# A nanobody against an Immunity protein 35 domain

The target, an Immunity protein 35 domain-containing protein from Chitinophagaceae, had the sequence: MLNFEQAKVIALSKLKEIENEAKIRLAFFENDTLSFDYGWVFFYQSEEFVKTGDTQNMIGGNAPILIDKYDGNIYLTGTRKDIKEYVKIYSEFKKTWLS

The starting nanobody binder had the sequence: EVQLVESGGGLVQAGGSLRLSCAASGFNLEVLVQTWYRQAPGKEREWVAAITPDGVTDYADSVKGRFTISRDNSKNTVYLQMNSLKPEDTAVYYCNVVANHRGSPTKQYWGQGTQVTVSS

The predicted pose of the binder on its target:
Amino acid sequence: MLNFEQAKVIALSKLKEIENEAKIRLAFFENDTLSFDYGWVFFYQSEEFVKTGDTQNMIGGNAPILIDKYDGNIYLTGTRKDIKEYVKIYSEFKKTWLS
Amino acid sequence: EVQLVESGGGLVQAGGSLRLSCAASGFNLEVLVQTWYRQAPGKEREWVAAITPDGVTDYADSVKGRFTISRDNSKNTVYLQMNSLKPEDTAVYYCNVVANHRGSPTKQYWGQGTQVTVSS
């Protein structure tokens, strides 16, 4: 089972992959990370927006990154639903699959 | 059979440097992350630095700018270069690997530790 620091560096690896594809520097909102029974959800935006709050630097399609604490899998959630709903759906699948 | 062996610890004066090594053997697993932890007498074990197989790193604030984690894939070894050492860096340093077989839950593997002592 992962701890938070291990999950964060795995999430950073995924963020770097997204950054390279998008050719935009990205950063986590480190104070906003959501913890739940099956892992963590990391929220990100352009690095410049995270630093300055200037809304001209906001990007779309920045689906939060979910790291599963048990298997280390990485899931991109989505931007169309409240994150609580993605976490609920994920938790129900995980509970059913493990039982 | 997984084994992790730390080395490179010792006694050093404040301001000095040491390089720790963590040699891994027996892995038939997918490695997810390698981590250095440390534990000082009377304190809880604390995270120091981590590296992924693709070379992404992160550091505890207390060591950022002074310590560098790196990998040599040809030797299956992870290093921790420790510069500008302070007495508060005195601890046993532990190597950790998180790995799994594809489709299985993760497992953590620990070395036995190497002592670092920084004198005033």

The site comprised the target's N-terminus, its helical face from Glu5 to Lys16, and a loop and strand from Lys69 to Asn73. The binder's CDR2 lay against the helix, while CDR3 reached the N-terminus and loop. All structures and binding effects here were computed and would need confirming by experiment. Numbering runs sequentially along each chain, and every mutation was made in the binder, on the current lead.

## CDR3 and the target's N-terminus

Round 1 tested Gln108Asn in CDR3, where glutamine hydrogen-bonded to the target's Gln6 and Met1 backbone. The change was predicted to decrease affinity sharply, and no reliable pose emerged. Asparagine has the same amide on a shorter arm, which probably could not reach both partners.

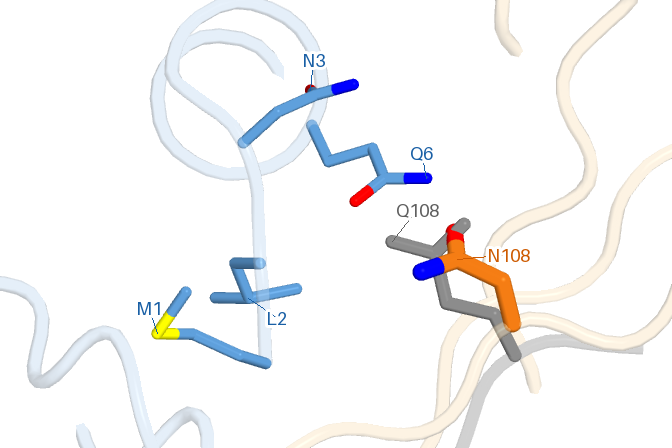
Gln108Asn overlaid on the lead's pose near target Met1 and Gln6, with the old side chain gray, the new one orange and target residues blue. Only one of the repeated predictions is pictured each time, with dashes for its possible hydrogen bonds; the text follows the consensus of the predictions, so the two can differ.

Round 2 combined Gln34Ser, Pro105Leu and Thr106Ala. Gln34 had no steady contact, Pro105 grazed target Tyr70, and Thr106 hydrogen-bonded to the target backbone at Met1 and Tyr70 and packed against Asp71. All told, the variant was predicted to bind far more weakly, with no dependable placement. Losing the threonine hydroxyl was one possible cause.

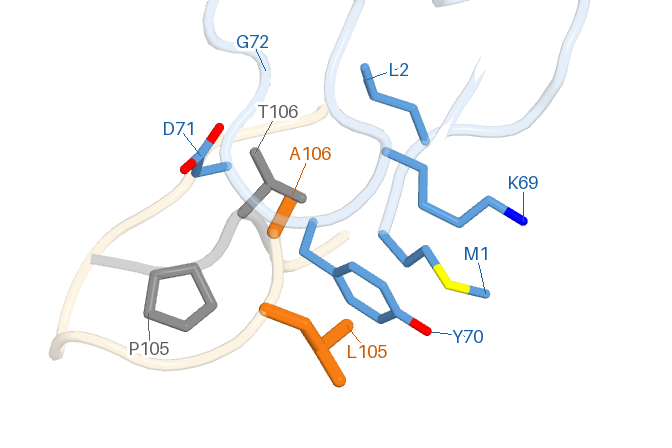
Thr106Ala and Pro105Leu overlaid on the lead's pose near target Met1, Tyr70 and Asp71.

Round 3 paired Ala50Tyr with Ser104Arg. Ala50 rested on target Val9, and Ser104 brushed target Asp71. The modelled interface bound much worse and had no settled geometry. A tyrosine ring may have overfilled the space beside Val9, although arginine could also have contributed.

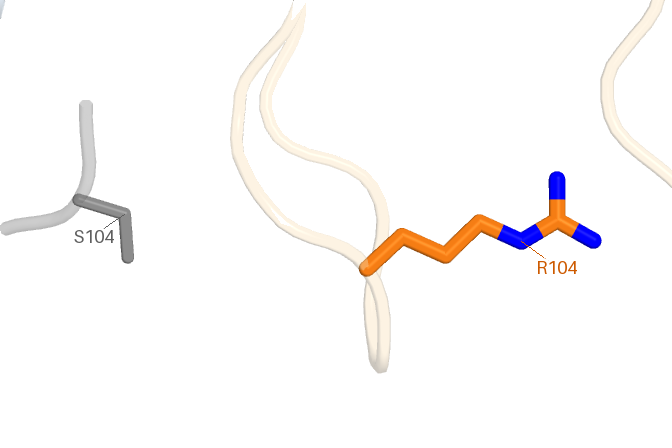
Ser104Arg overlaid on the lead's pose, with no target residue close enough to draw.

## CDR1 and the two flanks of the site

Round 4 introduced Leu32Lys in CDR1, where leucine skimmed target Ile10, Asp71 and Gly72. Predicted affinity increased, making this the current lead. Lys32 packed against Gly72 and hydrogen-bonded to target Asn73, suggesting that this edge welcomed a long hydrogen-bond donor. Elsewhere, binder Thr106 gained a backbone hydrogen bond with target Met1, while binder Asp58 lost its salt bridge to target Lys8.

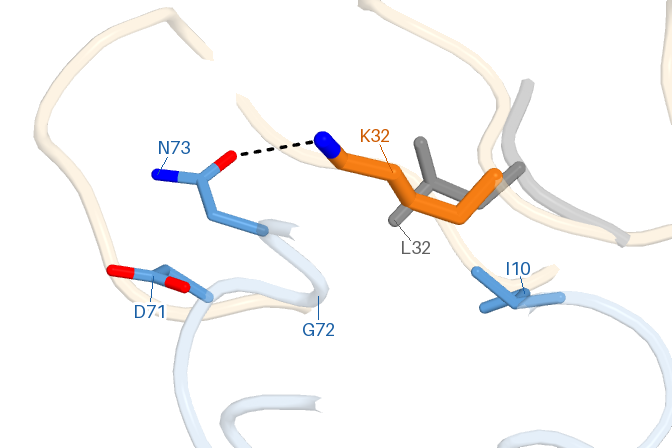
Leu32Lys beside target Ile10, Asp71, Gly72 and Asn73.

Round 5 brought together Thr35Arg, Asp54Ala and Val56Gly. Thr35 lay at the fringe of target Gln6, Asp54 hydrogen-bonded to target Ser13, and Val56 covered target Leu12, Ser13 and Lys16. The variant was expected to bind far more weakly and could not be placed reliably. Removing two side chains from the helix while adding a bulky one nearby may have undone the fit.

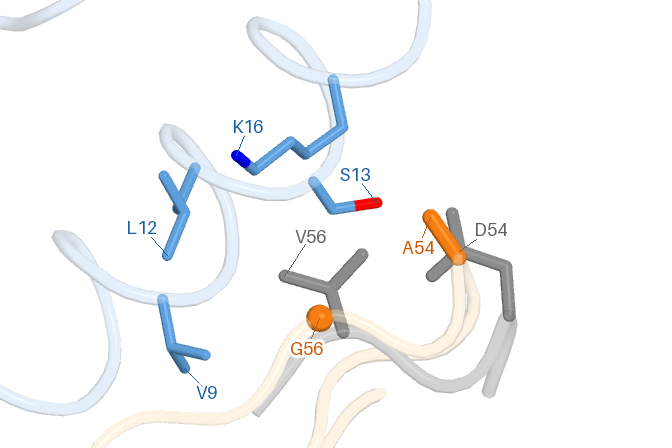
Val56Gly and Asp54Ala overlaid on the lead's pose near target Leu12, Ser13 and Lys16.

Round 6 tested Asp58Asn in CDR2, where aspartate now packed against target Val9. The interface was computed to bind worse. Asn58 touched both Val9 and Leu12, but binder Val98 lost its packing against target Gln6. The negative charge may have been useful near target Lys8 even without a steady salt bridge.

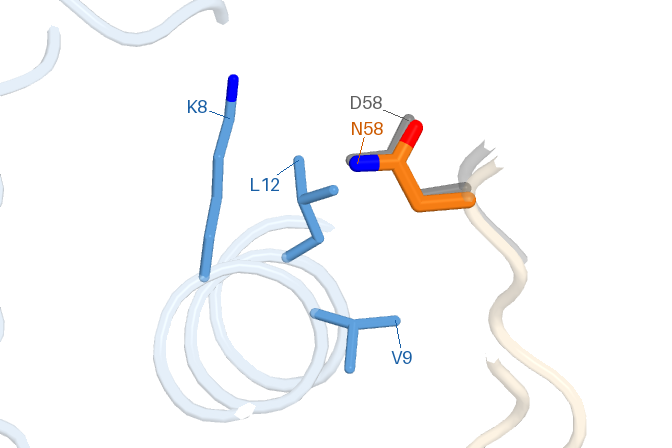
Asp58Asn beside target Lys8, Val9 and Leu12.

Round 7 paired Asn100Arg and Pro105Leu in CDR3, whose old residues only brushed target Asp71 and Tyr70, respectively. The changes increased predicted affinity, and the variant became the current lead. Arg100 hydrogen-bonded to the target's Asp71 backbone and Asn73, while Leu105 packed against Tyr70. Longer side chains apparently closed gaps at this edge, though neither could be credited alone.

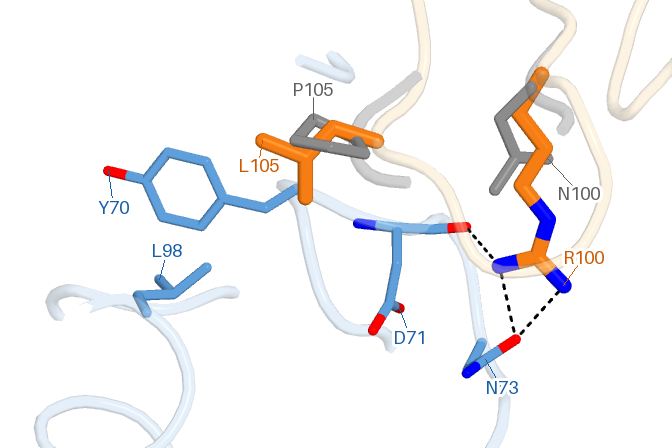
Pro105Leu and Asn100Arg beside target Tyr70, Asp71 and Asn73.

## CDR2 on the helix and CDR3 on the loop

Round 8 combined Ala50Ile, Thr52Asn and Arg100Thr. Ala50 and Thr52 sat against target Val9, Thr52 also met Ser13, and Arg100 bonded to target Asp71 and Asn73. Overall, the variant was predicted to bind much more weakly, without a credible pose. Crowding at the helix and lost reach toward the loop were both plausible causes.

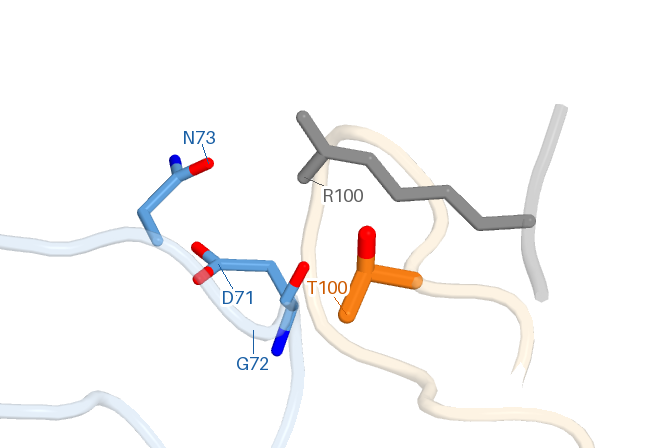
Arg100Thr overlaid on the lead's pose near target Asp71, Gly72 and Asn73.

Round 9 tried Ser104Val, replacing a CDR3 serine in glancing contact with target Asp71. The modelled interface bound worse. Valine only grazed target Asp71 and Trp97, while binder Val98 lost its packing on target Gln6 and binder Thr106 its backbone-to-backbone bond with target Met1. These indirect losses suggested a shift in CDR3.

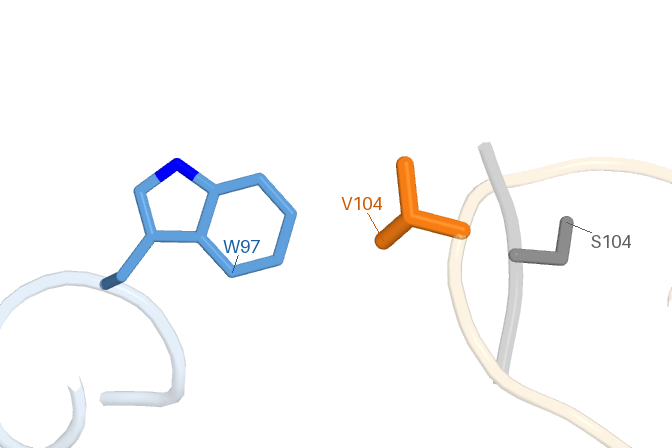
Ser104Val beside target Trp97.

Round 10 tested Val56Ser, Thr57Ile and Gln108Ala. Val56 packed along the target helix, Thr57 skimmed its Val9 and Leu12, and Gln108 bonded to target Met1 and Gln6. Computed affinity fell steeply, and no stable placement was found. The variant gave up both nonpolar packing and an amide, and either loss might have sufficed.

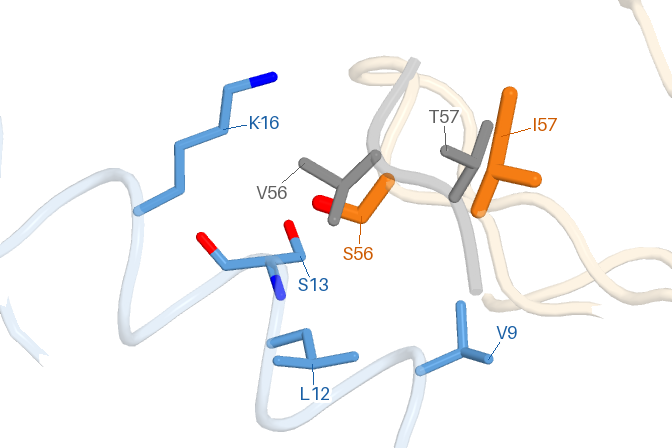
Val56Ser and Thr57Ile beside target Val9, Leu12, Ser13 and Lys16.

Round 11 made Thr52Ile, where threonine packed against target Val9 and Ser13. The variant was predicted to bind far more weakly. Isoleucine kept both contacts, but binder Val33 parted from target Ile10 and binder Val98 from target Gln6. The larger side chain may have wedged the surfaces apart.

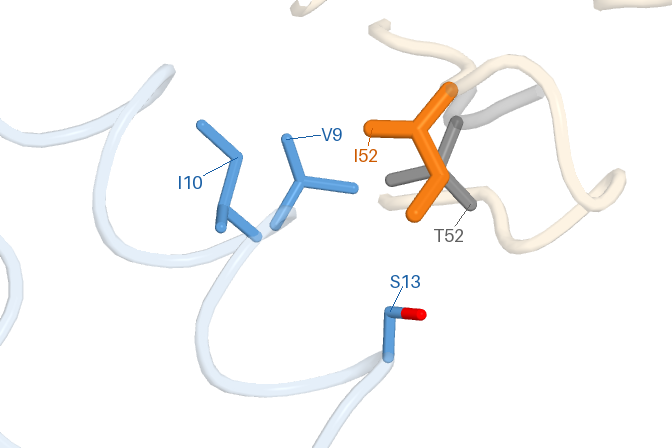
Thr52Ile beside target Val9, Ile10 and Ser13.

Round 12 combined Ala50Ser, Ser104Thr and Thr106Ile. Ala50 met target Val9, Ser104 brushed target Asp71, and Thr106 bonded to the target backbone at Met1 and Tyr70. The interface was expected to bind about as well as before, so the lead was retained. Ser50 still met Val9, and Thr104 packed on target Trp97. Ile106 kept the backbone bond to Tyr70 and packed against target Met1, Leu2, Tyr70 and Asp71, while binder Lys32 left target Gly72. New packing perhaps offset the lost hydrogen bonds.

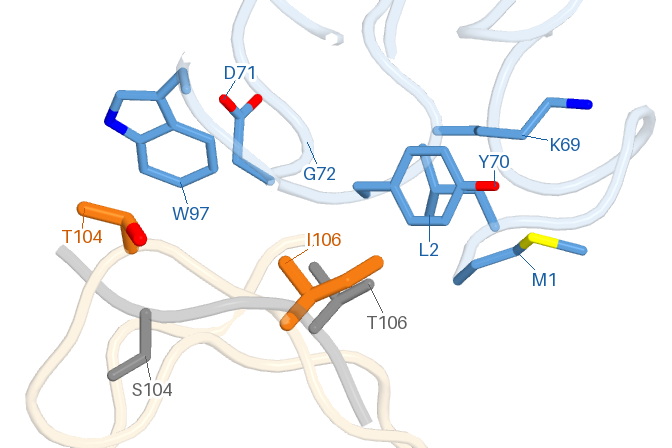
Thr106Ile and Ser104Thr beside target Met1, Leu2, Tyr70, Asp71 and Trp97.

Round 13 introduced Val56Pro, Asp58Gly and Asn96Pro. Val56 and Asp58 lined the target helix, with Asp58 again salt-bridged to Lys8, and Asn96 hydrogen-bonded to target Gln6. The changes greatly decreased predicted affinity and left the pose unresolved. Besides the loss of polar groups, the prolines may have distorted the binder's backbone.

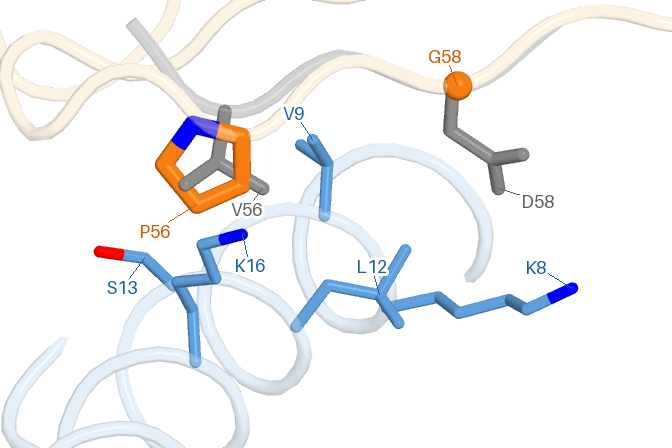
Val56Pro and Asp58Gly overlaid on the lead's pose near target Lys8, Leu12 and Lys16.

Round 14 tested Val56Leu, where valine spanned target Leu12, Ser13 and Lys16. The variant was computed to bind more weakly. Leucine kept Leu12 and Ser13 but missed Lys16, and binder Asp58 lost contact with Leu12. Valine's compact shape probably suited this surface better.

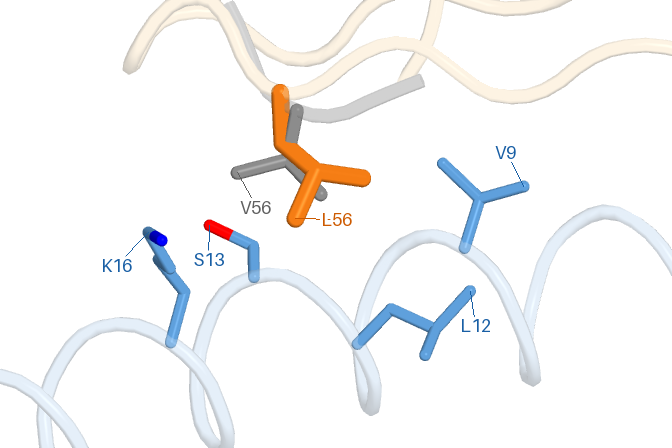
Val56Leu beside target Leu12, Ser13 and Lys16.

## Side-chain size and charge across the CDRs

Round 15 paired Asp58Trp with Thr106Phe. Asp58 engaged target Lys8, Val9 and Leu12, and Thr106 bridged target Met1 and Tyr70. The predicted interface bound far worse, with no trustworthy pose. Either aromatic ring could have been too large, and the salt bridge was no longer possible.

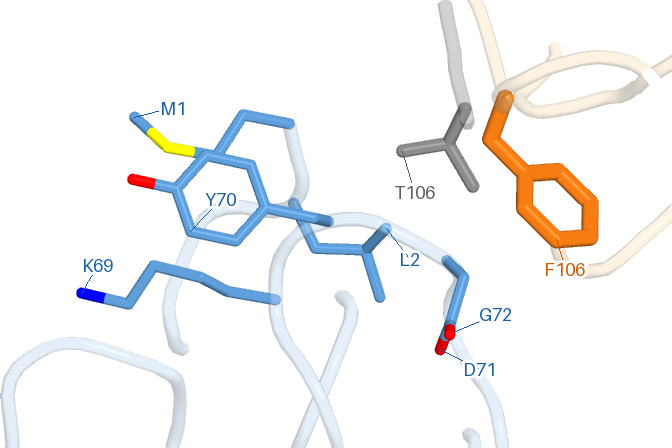
Thr106Phe beside target Met1, Tyr70 and Asp71.

Round 16 made Thr106Asp alone, at the position bonded to target Met1 and Tyr70 and packed against Asp71. Predicted affinity dropped sharply, and the binder found no consistent position. A carboxylate was probably repelled by Asp71 and nearby backbone carbonyls, whereas uncharged isoleucine had been tolerated in round 12.

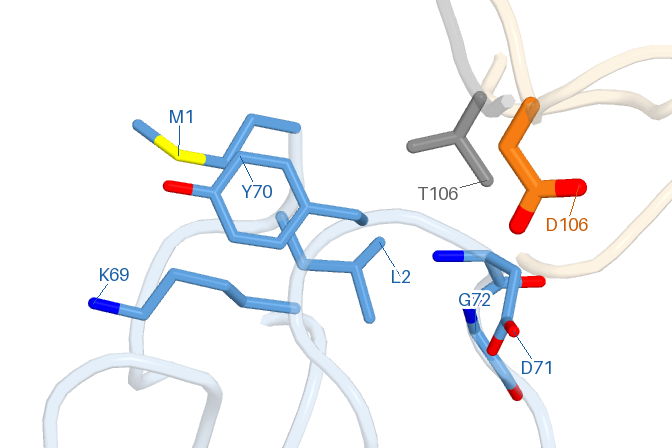
Thr106Asp beside target Met1, Tyr70 and Asp71.

Round 17 tried Val56Trp at the contact with target Leu12, Ser13 and Lys16. The variant was expected to bind far more weakly and yielded no reliable complex. Following the milder loss with leucine, this suggested that added bulk was increasingly costly here.

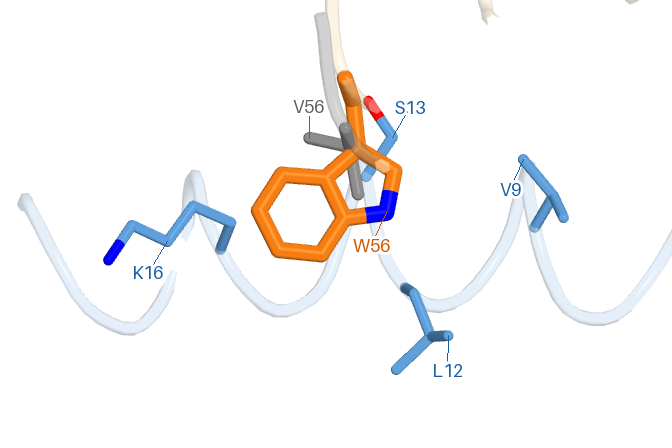
Val56Trp beside target Leu12, Ser13 and Lys16.

Round 18 combined Thr35Ser, Thr52Met and Val56Leu. Thr35 grazed target Gln6, while Thr52 and Val56 packed along the target helix. The modelled interface bound much worse, and its geometry was uncertain. Enlarging either position 52 or 56 had already proved unfavorable, so crowding was a likely explanation.

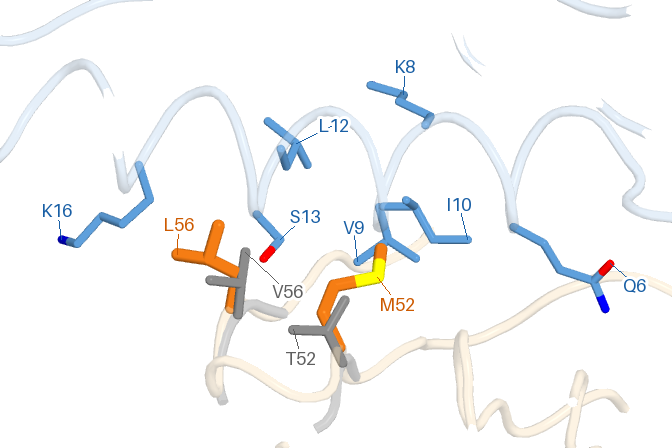
Val56Leu and Thr52Met overlaid on the lead's pose near target Val9, Leu12 and Ser13.

Round 19 tested Lys32Leu, Thr57Ser and Ser104Gly. Lys32 packed on target Gly72, Thr57 skimmed target Val9 and Leu12, and Ser104 brushed target Asp71. The changes increased predicted affinity, giving a new lead. All three new residues made only glancing contacts, which did not explain the gain. Lysine may have become dispensable once binder Arg100 took over the bond to target Asn73.

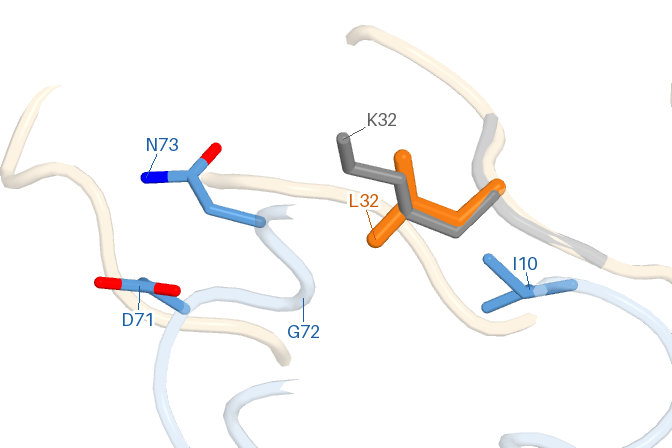
Lys32Leu beside target Ile10, Asp71, Gly72 and Asn73.

## The interface as a whole

The round 19 design was the best overall and was predicted to bind far better than the start, with moderate confidence in its modelled interface. It carried Thr57Ser, Asn100Arg, Ser104Gly and Pro105Leu, with position 32 back to leucine.

Its sequence was: EVQLVESGGGLVQAGGSLRLSCAASGFNLEVLVQTWYRQAPGKEREWVAAITPDGVSDYADSVKGRFTISRDNSKNTVYLQMNSLKPEDTAVYYCNVVARHRGGLTKQYWGQGTQVTVSS

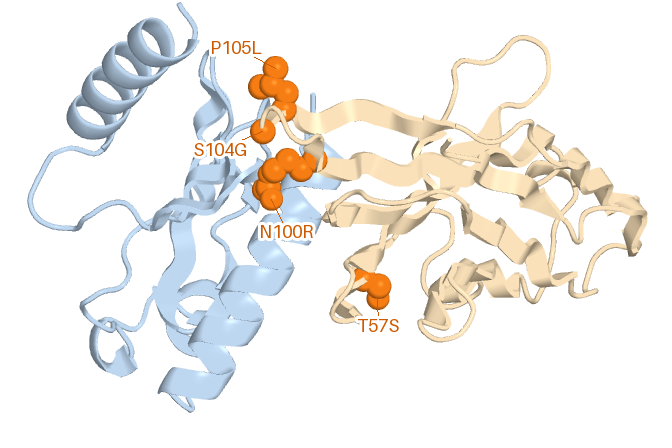
The final complex, with the target pale blue, the binder pale orange and side chains differing from the start as orange spheres.

Along the target helix, the predictions favored compact binder side chains: Val33, Ala50 and Thr52 around target Val9, and Val56 against Leu12 and Ser13. Binder Asp54 bonded to Ser13, Asp58 paired with Lys8, and framework Trp47 packed on Glu5. Target Gln6 drew hydrogen bonds from binder Tyr37, Asn96 and full-length Gln108, with Val98 packed alongside, although only Gln108 among these was mutated alone.

At the target's loop and strand, the predictions favored a long donor reaching Asn73, as binder Arg100 did, together with nonpolar Leu105 against Tyr70, an uncharged, branched residue at binder position 106 and a small one at 104. They disfavored extra bulk at binder positions 52 and 56, a shorter amide at 108, loss of the charge at 58 and a negative charge at 106.